Interviewer: The target is the chemotaxis protein CheW from Halobacteriales.

Target sequence: MSKSVADVQVLVFRLEDKRYCVDIAHVDEIVDREKLTQLPNSKPHVEGVMDLRGTTTTIVNPKTVLELDDSETGDRVVVFDTEGEGSTGWLIDEVSQVVSVDEEELDESVESESVHGVVRRGDDFVVWLKPSAIHA

Starting binder: ELDFDEEEFQRLFQAYVMIFNYFLERRRAAGGGSGDDDDDDDLDRLLELLLEILRFLFRAYKRWRRA

The two are predicted to dock like this:
């Protein structure tokens, strides 16, 4: 099976005053944050776990990994289908939109451990993240 | 070729995200000063429905993408 990869659908979301995106093929759902059960000895970006319909979902704060101001955590969770056991969710401030990204709009010259590239959208820039670098 | 219209999918996804954000802002405003419990329950149920619709859309896209 071969589909065109010229247009990839990404979920755009906000952390503080900046926009980020991920390929929506990684995303299972968006939910409200509920009470988190804290885990002892977890990594700094792990906020806790949340039960989601019988599945334990590890909740992480991307602001910590991206070295943003993480003094305020979001109330929205983007839940990912991870390759490992269980699910991982990210605390985000706001879901913005779903858009198509053309190959020519993506600048991969700024790739790093957590960044796939940067997408130009008019006068704005959206940072395309690698989910594996942020997951727990 | 699959019978999947990416432009229609994007329009549906964006529409539900916009509707969700609109009513989420209404809930935040109502929680700040409202004492009307009936409106809060209806709004919470609507937001839950919108999230379920979005969940369906995520799964539909993944199935199409994997095919």

Designer: All structures and changes in binding discussed here are predictions, not measurements.

Interviewer: The first mutant changes the binder's R to L at position 27, R to P at 28 and K to E at 62. How does it fare?

Designer: It underperforms in silico, and has no reliable placement on the target. Binder R27 in helix 1 and K62 in helix 2 originally form salt bridges with target D32 and D28, respectively. Neither replacement can do that, and proline may strain the helix, but these effects cannot be separated.

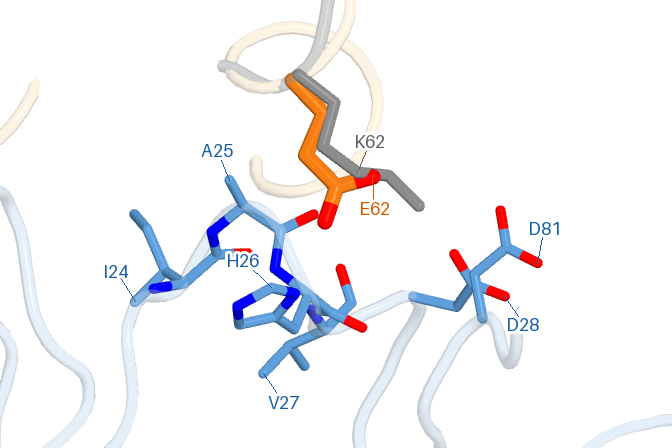
K to E at position 62, overlaid on the parent near target A25, D28 and D81, with the old side chain gray, the new one orange and target residues blue. Dashes in these pictures mark polar contacts in a single prediction; only those that persist from model to model count as bonds in the text.

Interviewer: What about Q to W at position 10, N to Y at 21, L to F at 51 and F to W at 58?

Designer: Predicted binding is reduced. In the parent, Q10 hydrogen-bonds to target S100 and N21 to the backbone of target V95, while L51 and F58 meet around target I30. Larger rings may crowd these sites, though the mutant's position is too uncertain to tell.

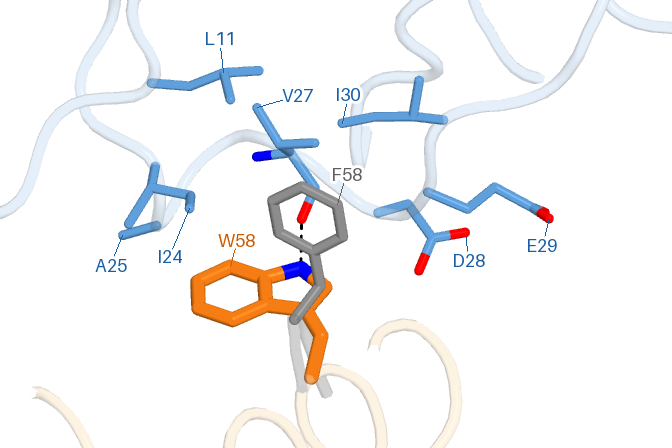
F to W at position 58, with target L11, I24, V27 and I30.

Interviewer: And F to W at position 58 with K to Y at 62 and R to Y at 65?

Designer: That is expected to hurt, and no dependable complex emerges. Binder K62 and R65 pair with target D28 and D23, so losing their positive charges is a plausible cost. The tryptophan could also contribute.

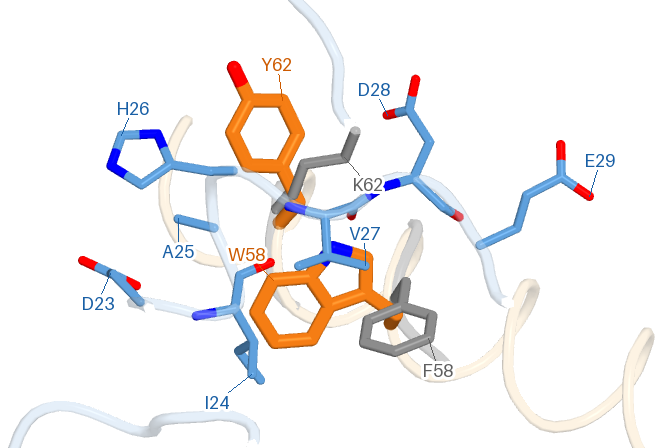
F to W at position 58 and K to Y at 62, overlaid on the parent near target D23, I24, A25 and D28.

Interviewer: How about L to D at position 51, F to Y at 58 and Y to H at 61?

Designer: This is expected to be a weaker binder, with its placement unresolved. The original side chains cover a hydrophobic patch that includes target I24, V27, I30 and V31, which more polar replacements probably suit less well.

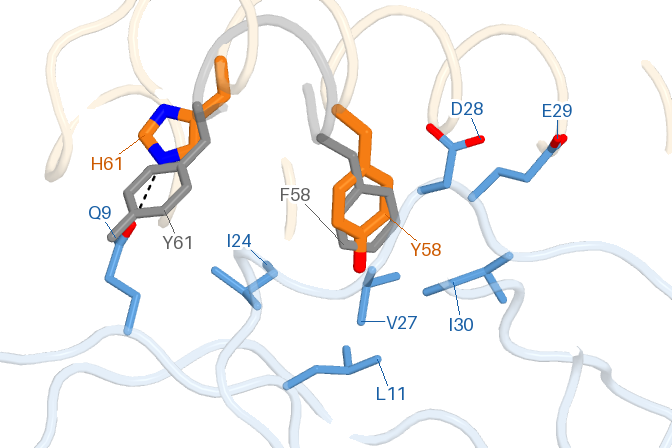
F to Y at position 58 and Y to H at 61, with target Q9, I24, V27 and I30.

Interviewer: What does Q to L at position 14 do alone?

Designer: It is predicted to be harmful. Binder Q14, in helix 1, lies against target Q97 and hydrogen-bonds to the backbone of target V98. The new contacts are uncertain, but a leucine side chain cannot make that bond, which may explain the loss.

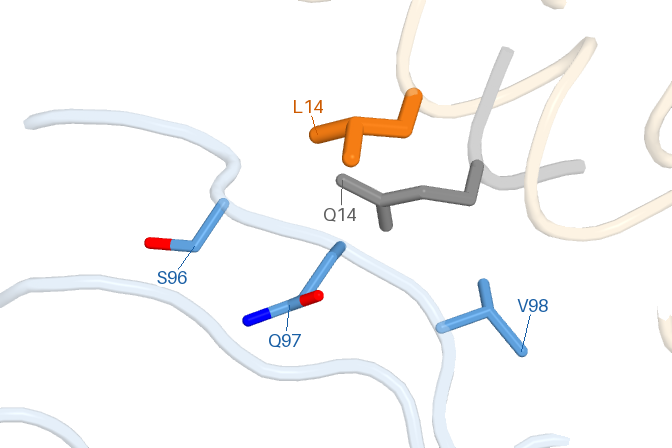
Q to L at position 14, with target S96, Q97 and V98.

Interviewer: Take F to A at position 13, L to P at 24 and R to K at 28.

Designer: Predicted binding is essentially unchanged, so the parent stays. A13 keeps contact with target V98 but loses I24, P24 only grazes target R76, and K28 remains near that same positive residue. The binder shifts, bringing its Y16 and F20 to target I30, which may compensate.

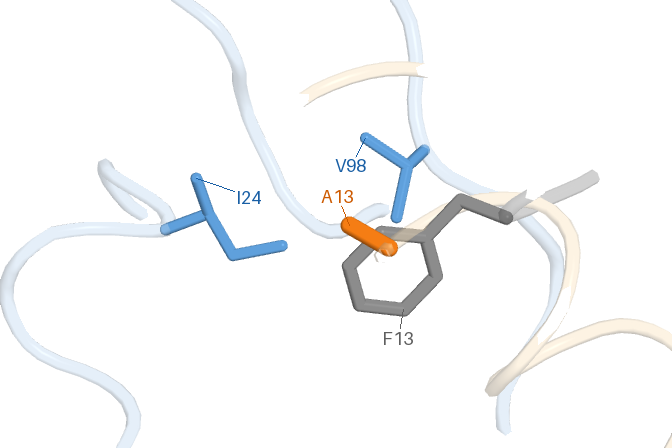
F to A at position 13, with target I24 and V98.

Interviewer: And F to H at position 13 by itself?

Designer: It underperforms in silico, with no clear binding arrangement. Binder F13 rests on target I24 and V98. Since the alanine-containing mutant is tolerated, histidine's polarity seems a likelier problem than lost bulk.

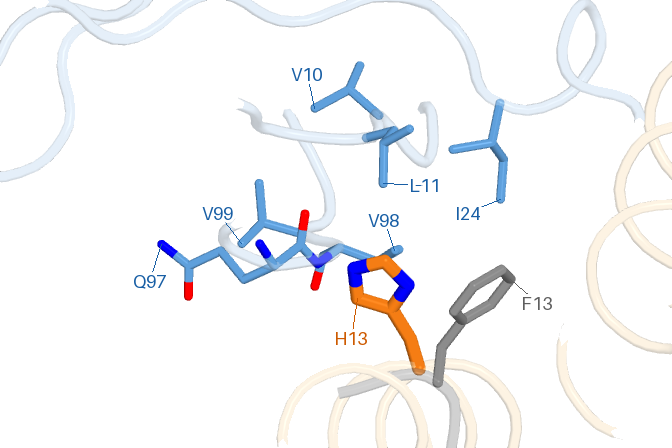
F to H at position 13, overlaid on the parent near target L11, I24 and V98.

Interviewer: What happens with D to E at position 44?

Designer: Predicted binding drops and the placement becomes uncertain. Binder D44, in helix 2, has no lasting contact with the target, so the contacts do not explain this.

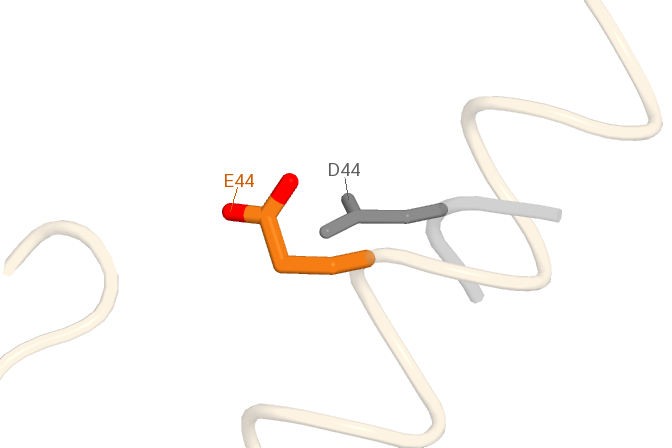
D to E at position 44, with no target residue close enough to draw.

Interviewer: And L to K at position 51?

Designer: This mutant outperforms the parent by a wide margin in silico and replaces it. The leucine touches target I30 and V31, whereas the lysine keeps V31 and adds a salt bridge to target D32. Lysine seems suited to this border between hydrophobic and acidic surface, having a hydrocarbon stem and a positive tip.

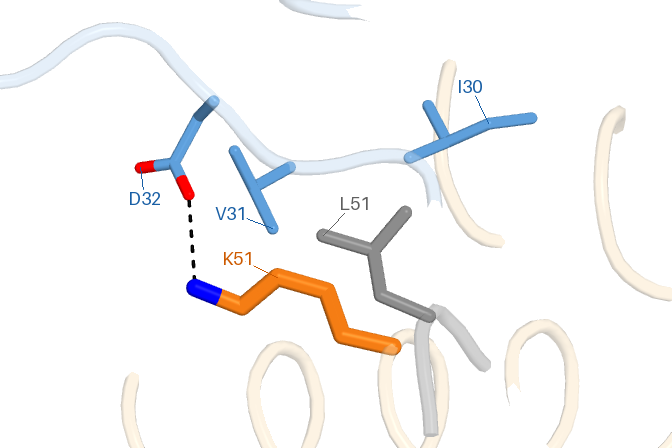
L to K at position 51, with target I30, V31 and D32.

Interviewer: On that parent, what about Q to N at position 14, V to I at 17 and L to F at 24?

Designer: Predicted binding is improved, and all three carry forward. Where this parent's Q14 only brushes target Q97, N14 sits against Q97 and V98 and hydrogen-bonds to the V98 backbone. I17 reaches target Q97 as well as V95, and F24 lies against target D75 and R76, where leucine meets D32 and R76. Helix 1 may fit more closely, though no single mutation can be credited.

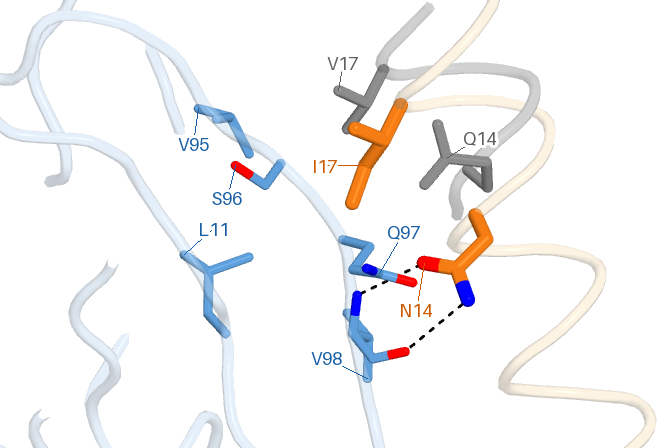
V to I at position 17 and Q to N at 14, with target V95, Q97 and V98.

Interviewer: What does L to G at position 49 do?

Designer: It is predicted to be harmless, but is not kept. Neither residue at this helix 2 position steadily engages the target.

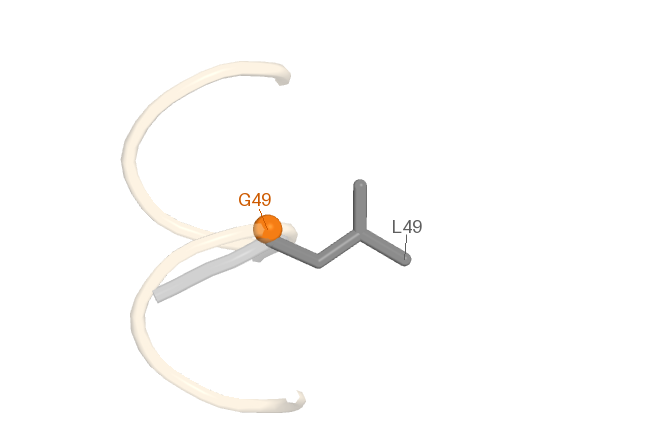
L to G at position 49, with no target residue near enough to show.

Interviewer: How about D to N at position 3, R to M at 28 and K to Y at 51?

Designer: Predicted binding is greatly reduced. Binder position 3, in a loop, stays free of the target. Y51 contacts target I30 and V31 and hydrogen-bonds to D32, but the salt bridge there is gone, as is the one the parent's R28 now makes with target D75. Charge pairing may matter more here than added contact.

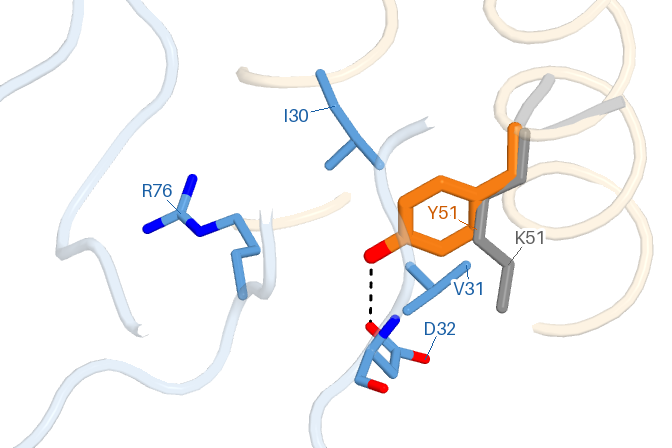
K to Y at position 51, with target I30, V31, D32 and R76.

Interviewer: And D to W at position 3, I to T at 17 and R to H at 27?

Designer: This is expected to be a much weaker binder. W3 finds no steady partner, T17 keeps target V95 but loses Q97, and H27 gives up the salt bridge to target D32. The binder also shifts, separating its F24 from target R76, so the cause could lie in several places.

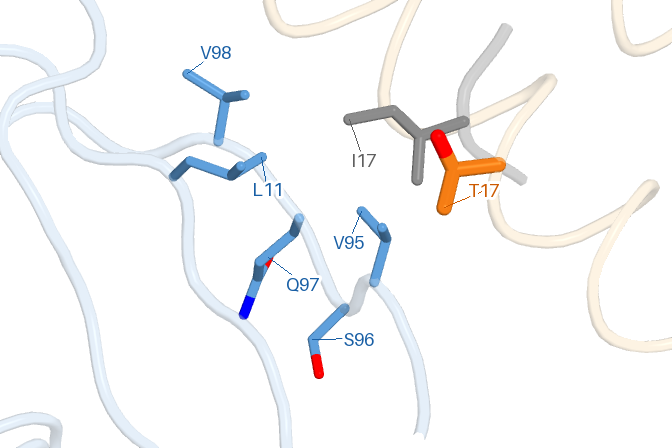
I to T at position 17, with target V95, S96 and Q97.

Interviewer: What about E to Q at position 6?

Designer: Predicted binding is about the same, and the parent stays. Early in helix 1, glutamine settles against target Q9, which glutamate only skims, but with no evident benefit.

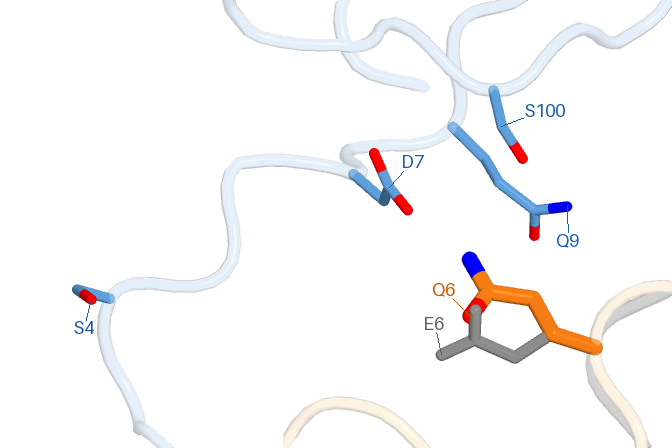
E to Q at position 6, with target S4, D7, Q9 and S100.

Interviewer: Take Q to M at position 10, R to Y at 27, K to E at 62 and R to K at 65.

Designer: The combination is predicted to be very harmful, leaving no trustworthy placement. Methionine cannot reproduce the hydrogen bonding of binder Q10 to target S100, and tyrosine cannot form a salt bridge with target D32. As in the first mutant, E62 may be repelled by target D28, though neither case isolates it.

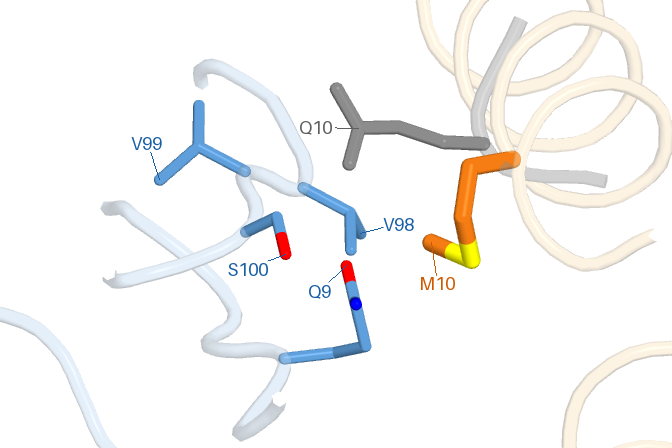
Q to M at position 10, with target Q9, V98, V99 and S100.

Interviewer: And Q to V at position 10, F to L at 13, R to K at 28 and A to G at 60?

Designer: Together they are expected to help, and this becomes the parent. V10 gives up hydrogen bonding to target S100 and nestles against target Q9 and V98. L13 keeps target V98 but loses I24, K28 preserves the salt bridge to target D75, and G60 stays off the interface. Binder R59 also gains a salt bridge to target D28. Which change supplies the gain is unclear.

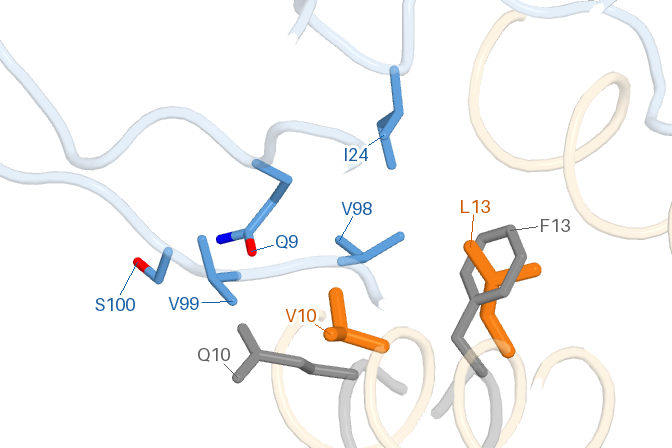
Q to V at position 10 and F to L at 13, with target Q9, I24, V98 and S100.

Interviewer: What happens with N to P at position 21?

Designer: Predicted binding falls sharply. The hydrogen bond from N21 to the backbone of target V95 disappears, and proline makes only glancing contact with target R76, which loses its salt bridge to binder E25. Proline may also distort helix 1 here, although an earlier mutant tolerates one at position 24.

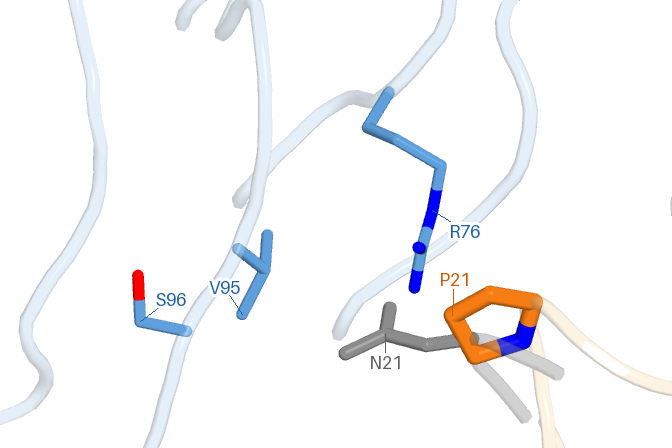
N to P at position 21, with target R76, V95 and S96.

Interviewer: How about D to R at position 3, R to K at 27 and I to M at 53?

Designer: It roughly matches the parent in silico and is not kept. Binder positions 3 and 53 have no steady target contact before or after. K27 loses the salt bridge to target D32, which suggests that bridge is dispensable here, perhaps because binder K51 also pairs with D32.

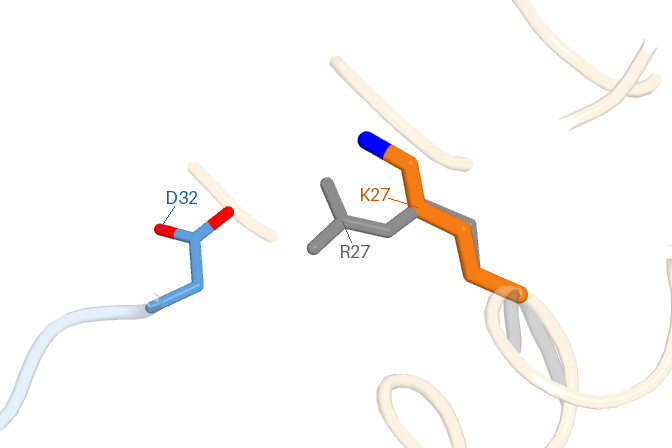
R to K at position 27, with target D32.

Interviewer: Which design comes out best overall?

Designer: The current parent, predicted to bind far better than the start. It carries Q to V at position 10, F to L at 13, Q to N at 14, V to I at 17, L to F at 24, R to K at 28, L to K at 51 and A to G at 60.

Final binder: ELDFDEEEFVRLLNAYIMIFNYFFERRKAAGGGSGDDDDDDDLDRLLELLKEILRFLFRGYKRWRRA

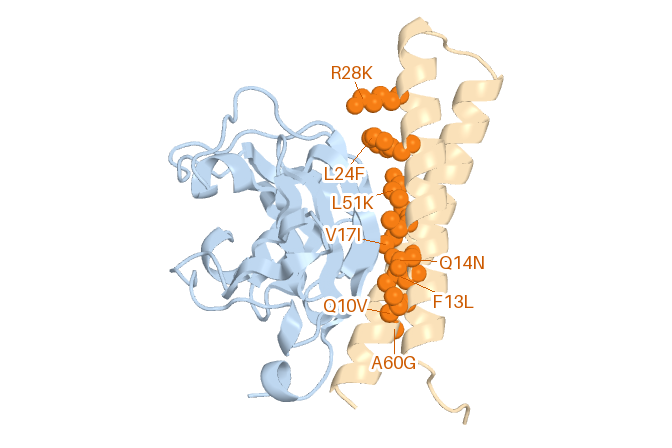
The whole final complex, with the target pale blue, the binder pale orange and side chains that differ from the start as orange spheres.

Interviewer: So what does this target want from a binder?

Designer: The predictions favor positive side chains facing its acidic residues. The clearest case is lysine at binder position 51, spanning target V31 and D32. Binder K28, R55, R59, K62 and R65 extend the pattern across target D75, E29, D28, D81 and D23. Binder F58 and Y61 cover the hydrophobic patch around target I24, and mutants replacing them underperform in silico, though always alongside other mutations.

Along helix 1, the predictions favor side chains such as asparagine at 14 and 21 that hydrogen-bond to the backbone of target V98 and V95. Modest hydrophobic residues at 10 and 13 beside target V98, and phenylalanine at 24 against target R76, are supported only in combination. The predictions argue against histidine at 13, leucine at 14 and proline at 21 and, less directly, against removing the positive charge at 51 or reversing it at 62.